# Side-chain changes in a nanobody directed at a ferredoxin domain

The target is a (2Fe-2S) ferredoxin domain-containing protein. Its site is a largely acidic surface, formed mainly by helices and adjoining loops.

Target sequence: MQKPENHIFICGSTRLNGKVQGACQNKDSHDLVQMFTEEVMDRDLEGEIMVTWTGCVGICEKGPIVMIYPQQTWYGEVTEDDIDEILDAVEEGSVVERLVIS

Starting nanobody: QVQLVESGGGLVQAGGSLRLSCAASGRTDSIYRMGWFRRAPGKEREFVATIRWSNGRTFYTDSVKGRFTISRDHAKNTVSLQMNSLRPEDTAVYYCAATLKFSPFRFEEGYDYWGQGTRVTVSA

A model of the two together, with the target as the first chain:
Amino acid sequence: MQKPENHIFICGSTRLNGKVQGACQNKDSHDLVQMFTEEVMDRDLEGEIMVTWTGCVGICEKGPIVMIYPQQTWYGEVTEDDIDEILDAVEEGSVVERLVIS
Amino acid sequence: QVQLVESGGGLVQAGGSLRLSCAASGRTDSIYRMGWFRRAPGKEREFVATIRWSNGRTFYTDSVKGRFTISRDHAKNTVSLQMNSLRPEDTAVYYCAATLKFSPFRFEEGYDYWGQGTRVTVSA
Repeated sequence: MQKPENHIFICGSTRLNGKVQGACQNKDSHDLVQMFTEEVMDRDLEGEIMVTWTGCVGICEKGPIVMIYPQQTWYGEVTEDDIDEILDAVEEGSVVERLVIS
Repeated sequence: QVQLVESGGGLVQAGGSLRLSCAASGRTDSIYRMGWFRRAPGKEREFVATIRWSNGRTFYTDSVKGRFTISRDHAKNTVSLQMNSLRPEDTAVYYCAATLKFSPFRFEEGYDYWGQGTRVTVSA
């Protein structure tokens, strides 16, 4: 088994306390996981990049959140229109500065 | 163990074209990605273009987009760089590079094998 060179974690926006108020937009982040996974496959990167859906990481107001390791790059307000640019940056070794949260 | 040999460099007037080639030999069945870097006089080597060997996906530095085209020939184990609309700023020694594994393509450290370089001079 080969460990991926990069792991992309996508926050599912489900709050830790289980409340649904303000979290009802989770559908976009779920679709995002599928779309990221499909684009990784289309790039033939399944062995190199892994995509994992997570529960909410506690910053839902900046969601959807995409976290990339080992780089420790956290992106907020990510949409499907950003996927190609994010994956380009992973392959390149760069950062999509407009999306970085800090 | 991959050996890379560049060819096709030379002197050309601004606005002209050149085609560089890089022949790979050795363990070429494991090549993941090949690309081109260049070093202008007094400057550090910089990324120009790269191509994923298996699927042909390409990336270019911004300054060459629309003017340069990287391509691969699986049968000959070669990568080529077609350089059109050349400018004096493109004057550099061009190096072919290869890696056998996934790595960040913009940085020299992402490539394990290098050619000796071919000189391109673009006169005004």

Residues are numbered sequentially along each chain, without an antibody numbering scheme. All structures and binding outcomes here are computed, not measured. Each step alters the working design, the best binder so far, and is compared with it.

## 1. R33→L

In the binder's CDR1, R33 forms a salt bridge with target E91. Introducing R33→L is predicted to lower binding sharply. The variant cannot be placed reliably on the target, plausibly because leucine has neither the charge nor the reach to pair with the glutamate.

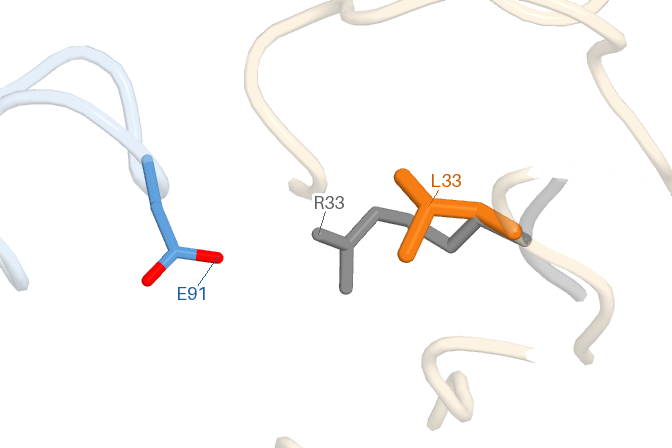
R33→L beside target E91, with the old side chain gray, the new one orange and target residues blue. Only one of the repeated predictions is pictured each time, with dashes for its possible hydrogen bonds; only those that persist from model to model count as bonds in the text.

## 2. R33→K and R106→H

Binder R33 pairs with target E91, while R106 in CDR3 holds target E92 through packing, a salt bridge and a backbone hydrogen bond. The predicted result of R33→K with R106→H is a large loss in affinity. No dependable pose emerges. Lysine is shorter and histidine mostly neutral, so either could weaken a charge pair.

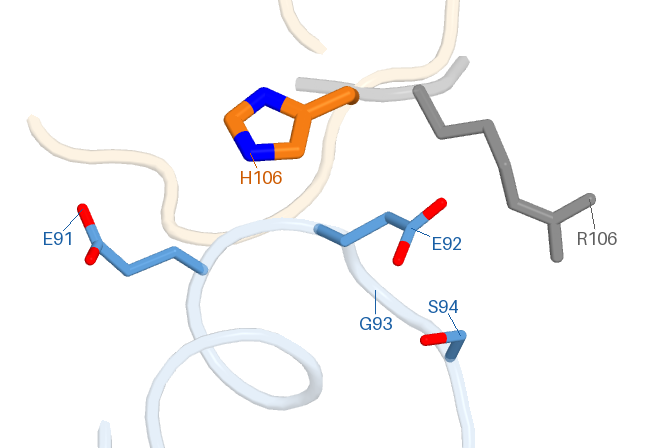
R106→H, laid onto the earlier pose, near target E91, E92, G93 and S94.

## 3. N55→R and P104→V

Binder N55 in CDR2 hydrogen-bonds to target D44, and P104 in CDR3 only grazes target E91, E92 and G93. For N55→R with P104→V, the computed verdict is a severely impaired binder. Its placement is uncertain. Arginine may be too long here, or losing proline may loosen CDR3.

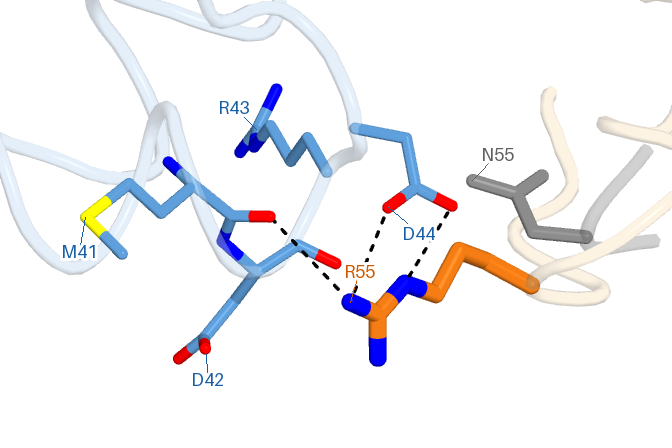
N55→R near target M41, D42, R43 and D44.

## 4. F59→Q

The ring of binder F59, in CDR2, rests against target D88 and E91. Introducing F59→Q is expected to weaken binding greatly. No convincing complex results; a flexible amide may be a poor substitute for a broad, flat packing surface.

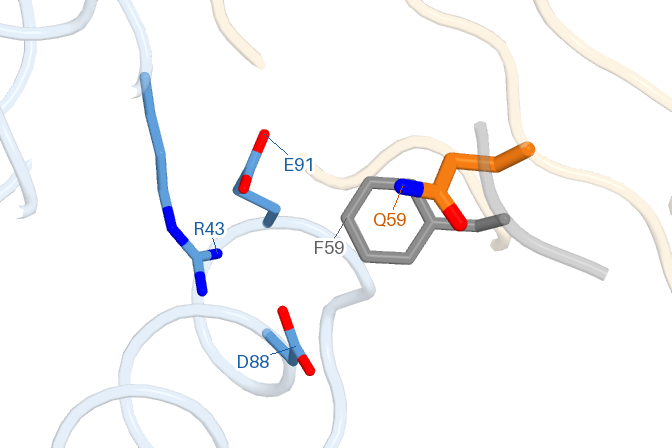
F59→Q near target R43, D88 and E91.

## 5. F102→Y

Binder F102, in CDR3, lies against target E5, L45, E48 and E91. For F102→Y, the prediction is a gain in affinity, and the change is carried forward.

Y102 keeps the contacts with target E5, L45 and E48, gives up E91, and now reaches N6 and I49, hydrogen-bonding to N6. Tyrosine probably suits this spot because it preserves the ring while offering a hydroxyl to a polar neighbour. That apparently outweighs the loss of a backbone hydrogen bond between binder F105 and target E92.

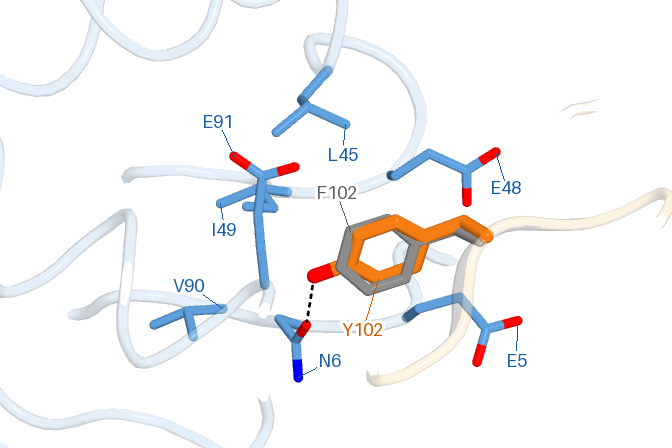
F102→Y among target E5, N6, L45, E48, I49, V90 and E91.

## 6. R33→K

R33→K, now alone, replaces the binder arginine that pairs with target E91. The modelled verdict is a much poorer binder, with no trustworthy pose. Positive charge alone seems insufficient: arginine's longer reach and forked hydrogen-bonding group may both matter.

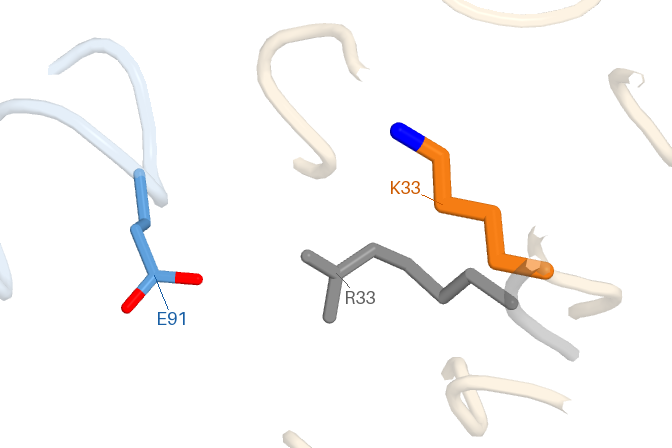
R33→K beside target E91.

## 7. F59→Y and F105→K

Binder F59 contacts target D88 and E91. F105, in CDR3, lies over target E91 and E92 and shares a backbone hydrogen bond with E91. Introducing F59→Y and F105→K is predicted to reduce binding steeply. The complex is poorly defined, and the effect of the added hydroxyl cannot be separated from that of the lost ring.

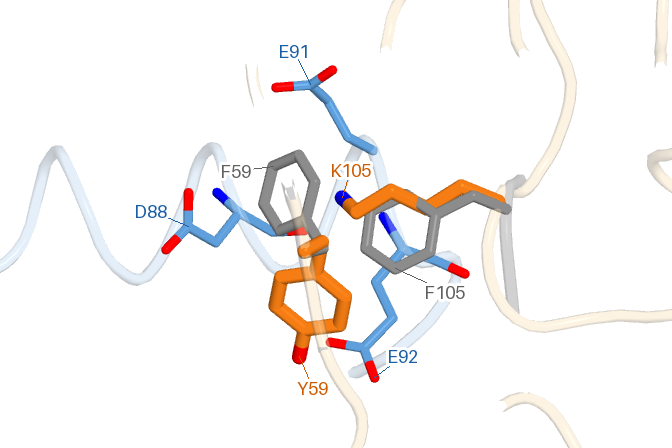
F59→Y and F105→K, laid onto the earlier pose, near target D88, E91 and E92.

## 8. F105→N

F105→N puts a small amide in place of the binder ring covering target E91 and E92. The expected result is a loss in affinity.

N105 retains the backbone bond to target E91 but nestles only against E92. Binder R33 and R106 lose their salt bridges and Y102 its packing with target N6, although F59 gains contact with target E92 and R106 with target S94. The ring may help align the neighbouring charge pairs.

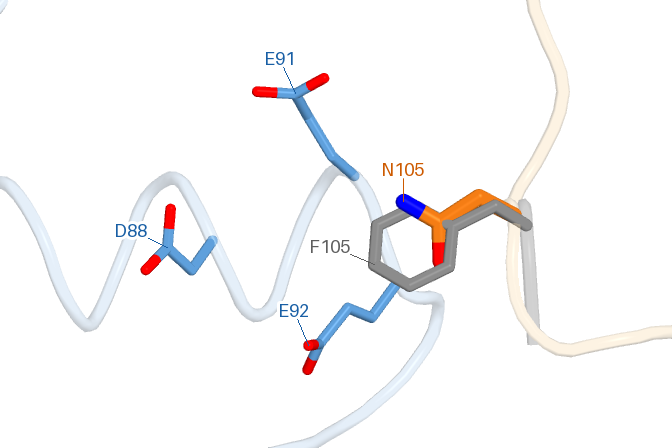
F105→N near target D88, E91 and E92.

## 9. R33→M and F105→V

R33→M and F105→V replace two binder residues that meet target E91, one through charge and the other through its ring and backbone. The computed verdict is a greatly weakened binder.

M33 makes no lasting contact, while V105 keeps the backbone bond but leans only on target E92. Binder F59 also reaches that glutamate, but N55 loses its hydrogen bonds and R57 its packing with target R43. The disturbance thus appears to spread into CDR2.

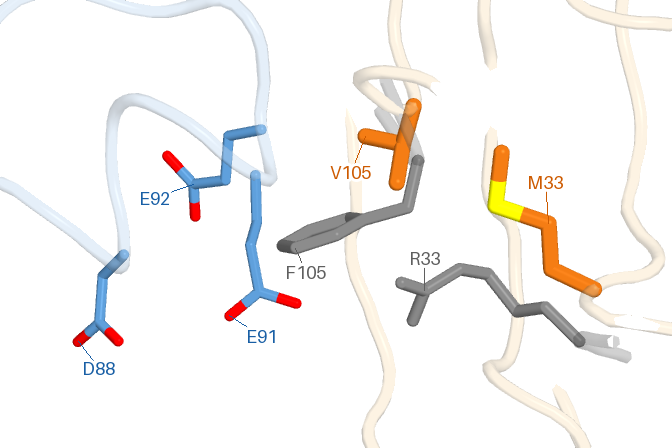
R33→M and F105→V near target D88, E91 and E92.

## 10. R57→E

In the working design, CDR2 residue R57 forms salt bridges with target D84, D88 and E91, and lies against target R43 despite their like charges. Introducing R57→E is predicted to lower binding drastically.

E57 finds no stable partner, probably because the surrounding carboxylates repel it. Binder N55 loses its hydrogen bonds and F59 its contact with target D88, though Y102 regains target E91.

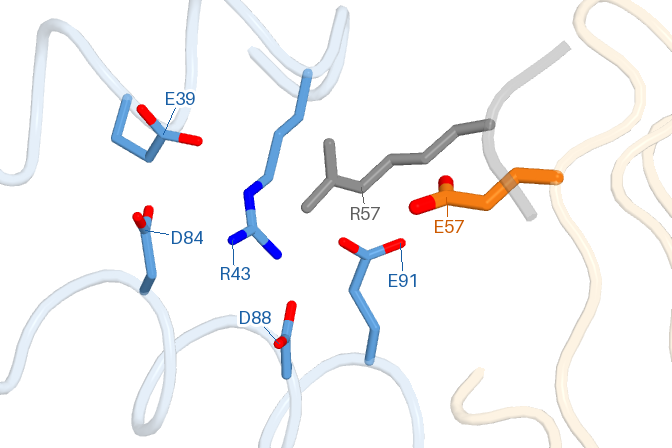
R57→E near target E39, R43, D84, D88 and E91.

## 11. R57→W and F59→E

Binder R57 and F59 both engage target D88 and E91, by charge and packing respectively. For R57→W with F59→E, the prediction is a large drop in affinity. No reliable arrangement is found. Removing a positive charge while adding a negative one probably suits this acidic patch poorly.

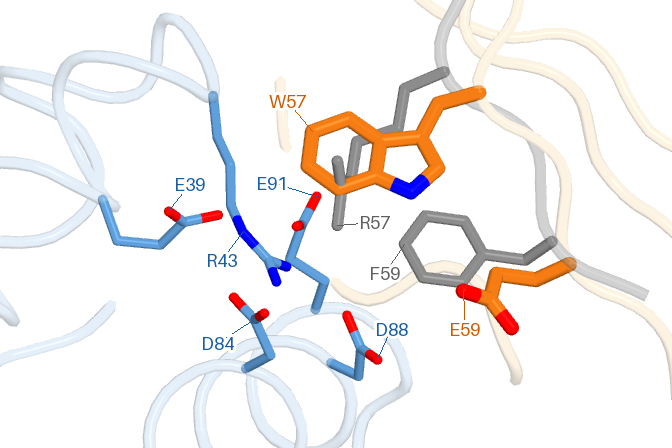
R57→W and F59→E near target E39, R43, D84, D88 and E91.

## 12. N55→Y and R106→N

Binder N55 hydrogen-bonds to target D44 and the backbone of target R43, while binder R106 pairs with target E92. With N55→Y and R106→N, the modelled verdict is a heavily impaired binder. Its pose is unresolved. Crowding by tyrosine or lost reach with asparagine could be responsible.

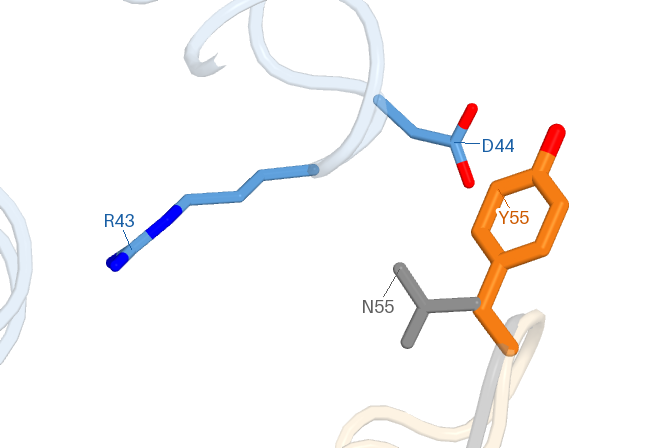
N55→Y, laid onto the earlier pose, beside target R43 and D44.

## 13. F105→V

F105→V alone exchanges the binder ring over target E91 and E92 for a short, branched side chain. Introducing it is expected to cut binding severely.

V105 keeps the backbone bond and the contact with target E92, but its packing with target E91 disappears, as do binder R33's salt bridge and N55's hydrogen bonds. New contacts from F59 to target E92 and Y102 to target E91 do not compensate. Since polar asparagine and nonpolar valine both fall short, the ring's size and shape probably matter.

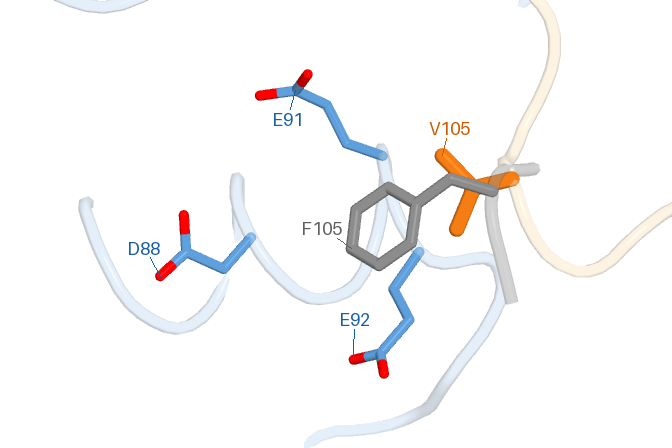
F105→V near target D88, E91 and E92.

## 14. R57→D and R106→Y

Binder R57 pairs with target D84, D88 and E91, and binder R106 with target E92. The prediction for R57→D with R106→Y is a major loss in affinity. The variant has no credible placement, plausibly because it gives up two positive charges and presents a carboxylate to an acidic surface.

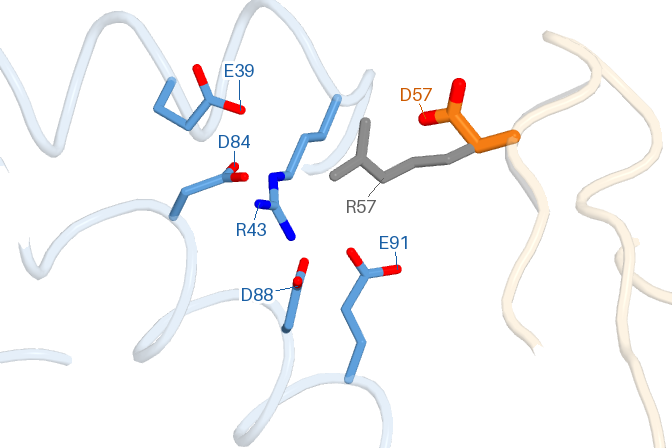
R57→D, laid onto the earlier pose, near target E39, R43, D84, D88 and E91.

## 15. R57→Y

R57→Y substitutes a neutral ring for the binder arginine that touches target R43 and bridges to the nearby acids. The computed verdict is a far weaker binder. Y57 still rests on target R43 but forms no salt bridges. Relieving the like-charge contact seems worth much less than the attraction surrendered.

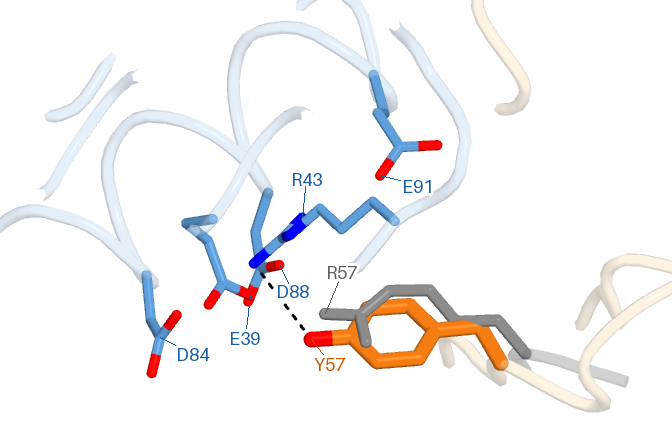
R57→Y near target E39, R43, D84, D88 and E91.

## 16. Y32→F and T99→N

Binder Y32 in CDR1 only brushes target L45, and T99 in CDR3 has no persistent target contact. Introducing Y32→F and T99→N is predicted to raise binding, and both are kept.

Neither new residue engages the target more than its predecessor. Elsewhere, binder R57 gains a salt bridge with target E39, Y102 regains target E91 and P104 settles against target G93, while R106 loses its salt bridge with target E92. An indirect adjustment of the loops is possible, but the contacts neither establish a cause nor single out either change.

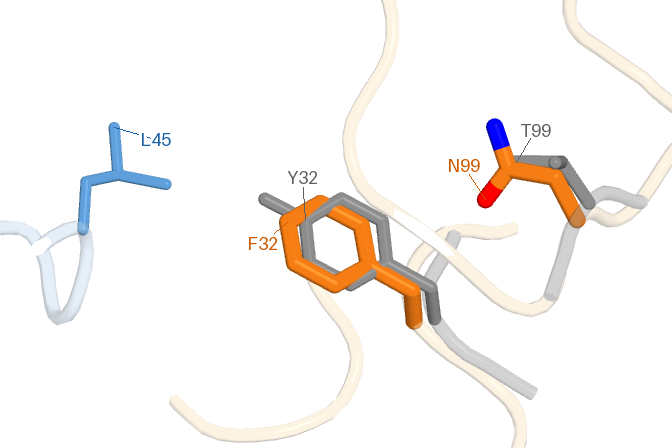
Y32→F and T99→N, shown with target L45.

## What the target favors

The best design combines Y32→F, T99→N and F102→Y. It is predicted to bind far better than the starting nanobody, with moderate confidence in the modelled interface.

Final sequence: QVQLVESGGGLVQAGGSLRLSCAASGRTDSIFRMGWFRRAPGKEREFVATIRWSNGRTFYTDSVKGRFTISRDHAKNTVSLQMNSLRPEDTAVYYCAANLKYSPFRFEEGYDYWGQGTRVTVSA

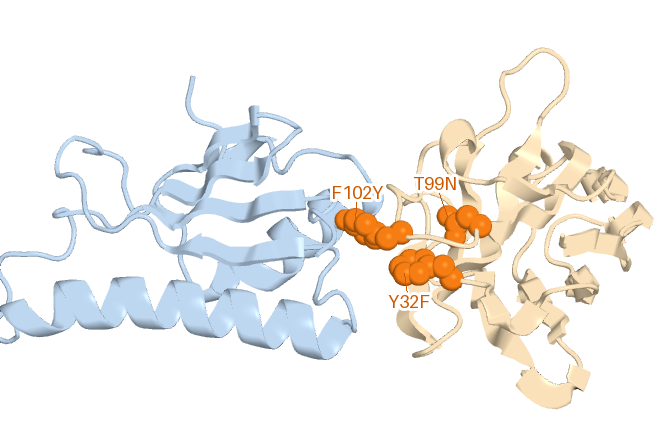
The final complex, with the target pale blue, the binder pale orange and the side chains that differ from the start as orange spheres.

The predictions favor a binder that meets this acidic surface with arginines and aromatic rings. R33 pairs with target E91, and R57 with nearby carboxylates, ultimately target E39. F59 and F105 cover target D88, E91 and E92, while Y102 combines packing with a hydrogen bond to target N6. F32 and N99 are favored as a pair.

Binder R52 and N55 hydrogen-bond to target R43 and D44, while binder R106 and F107 meet the target's E92–G93 segment. None of these four is changed alone, so their individual requirements remain uncertain.

The predictions disfavor replacing binder R33, even with lysine, removing the positive charge at 57, and trading the rings at 59 or 105 for smaller side chains.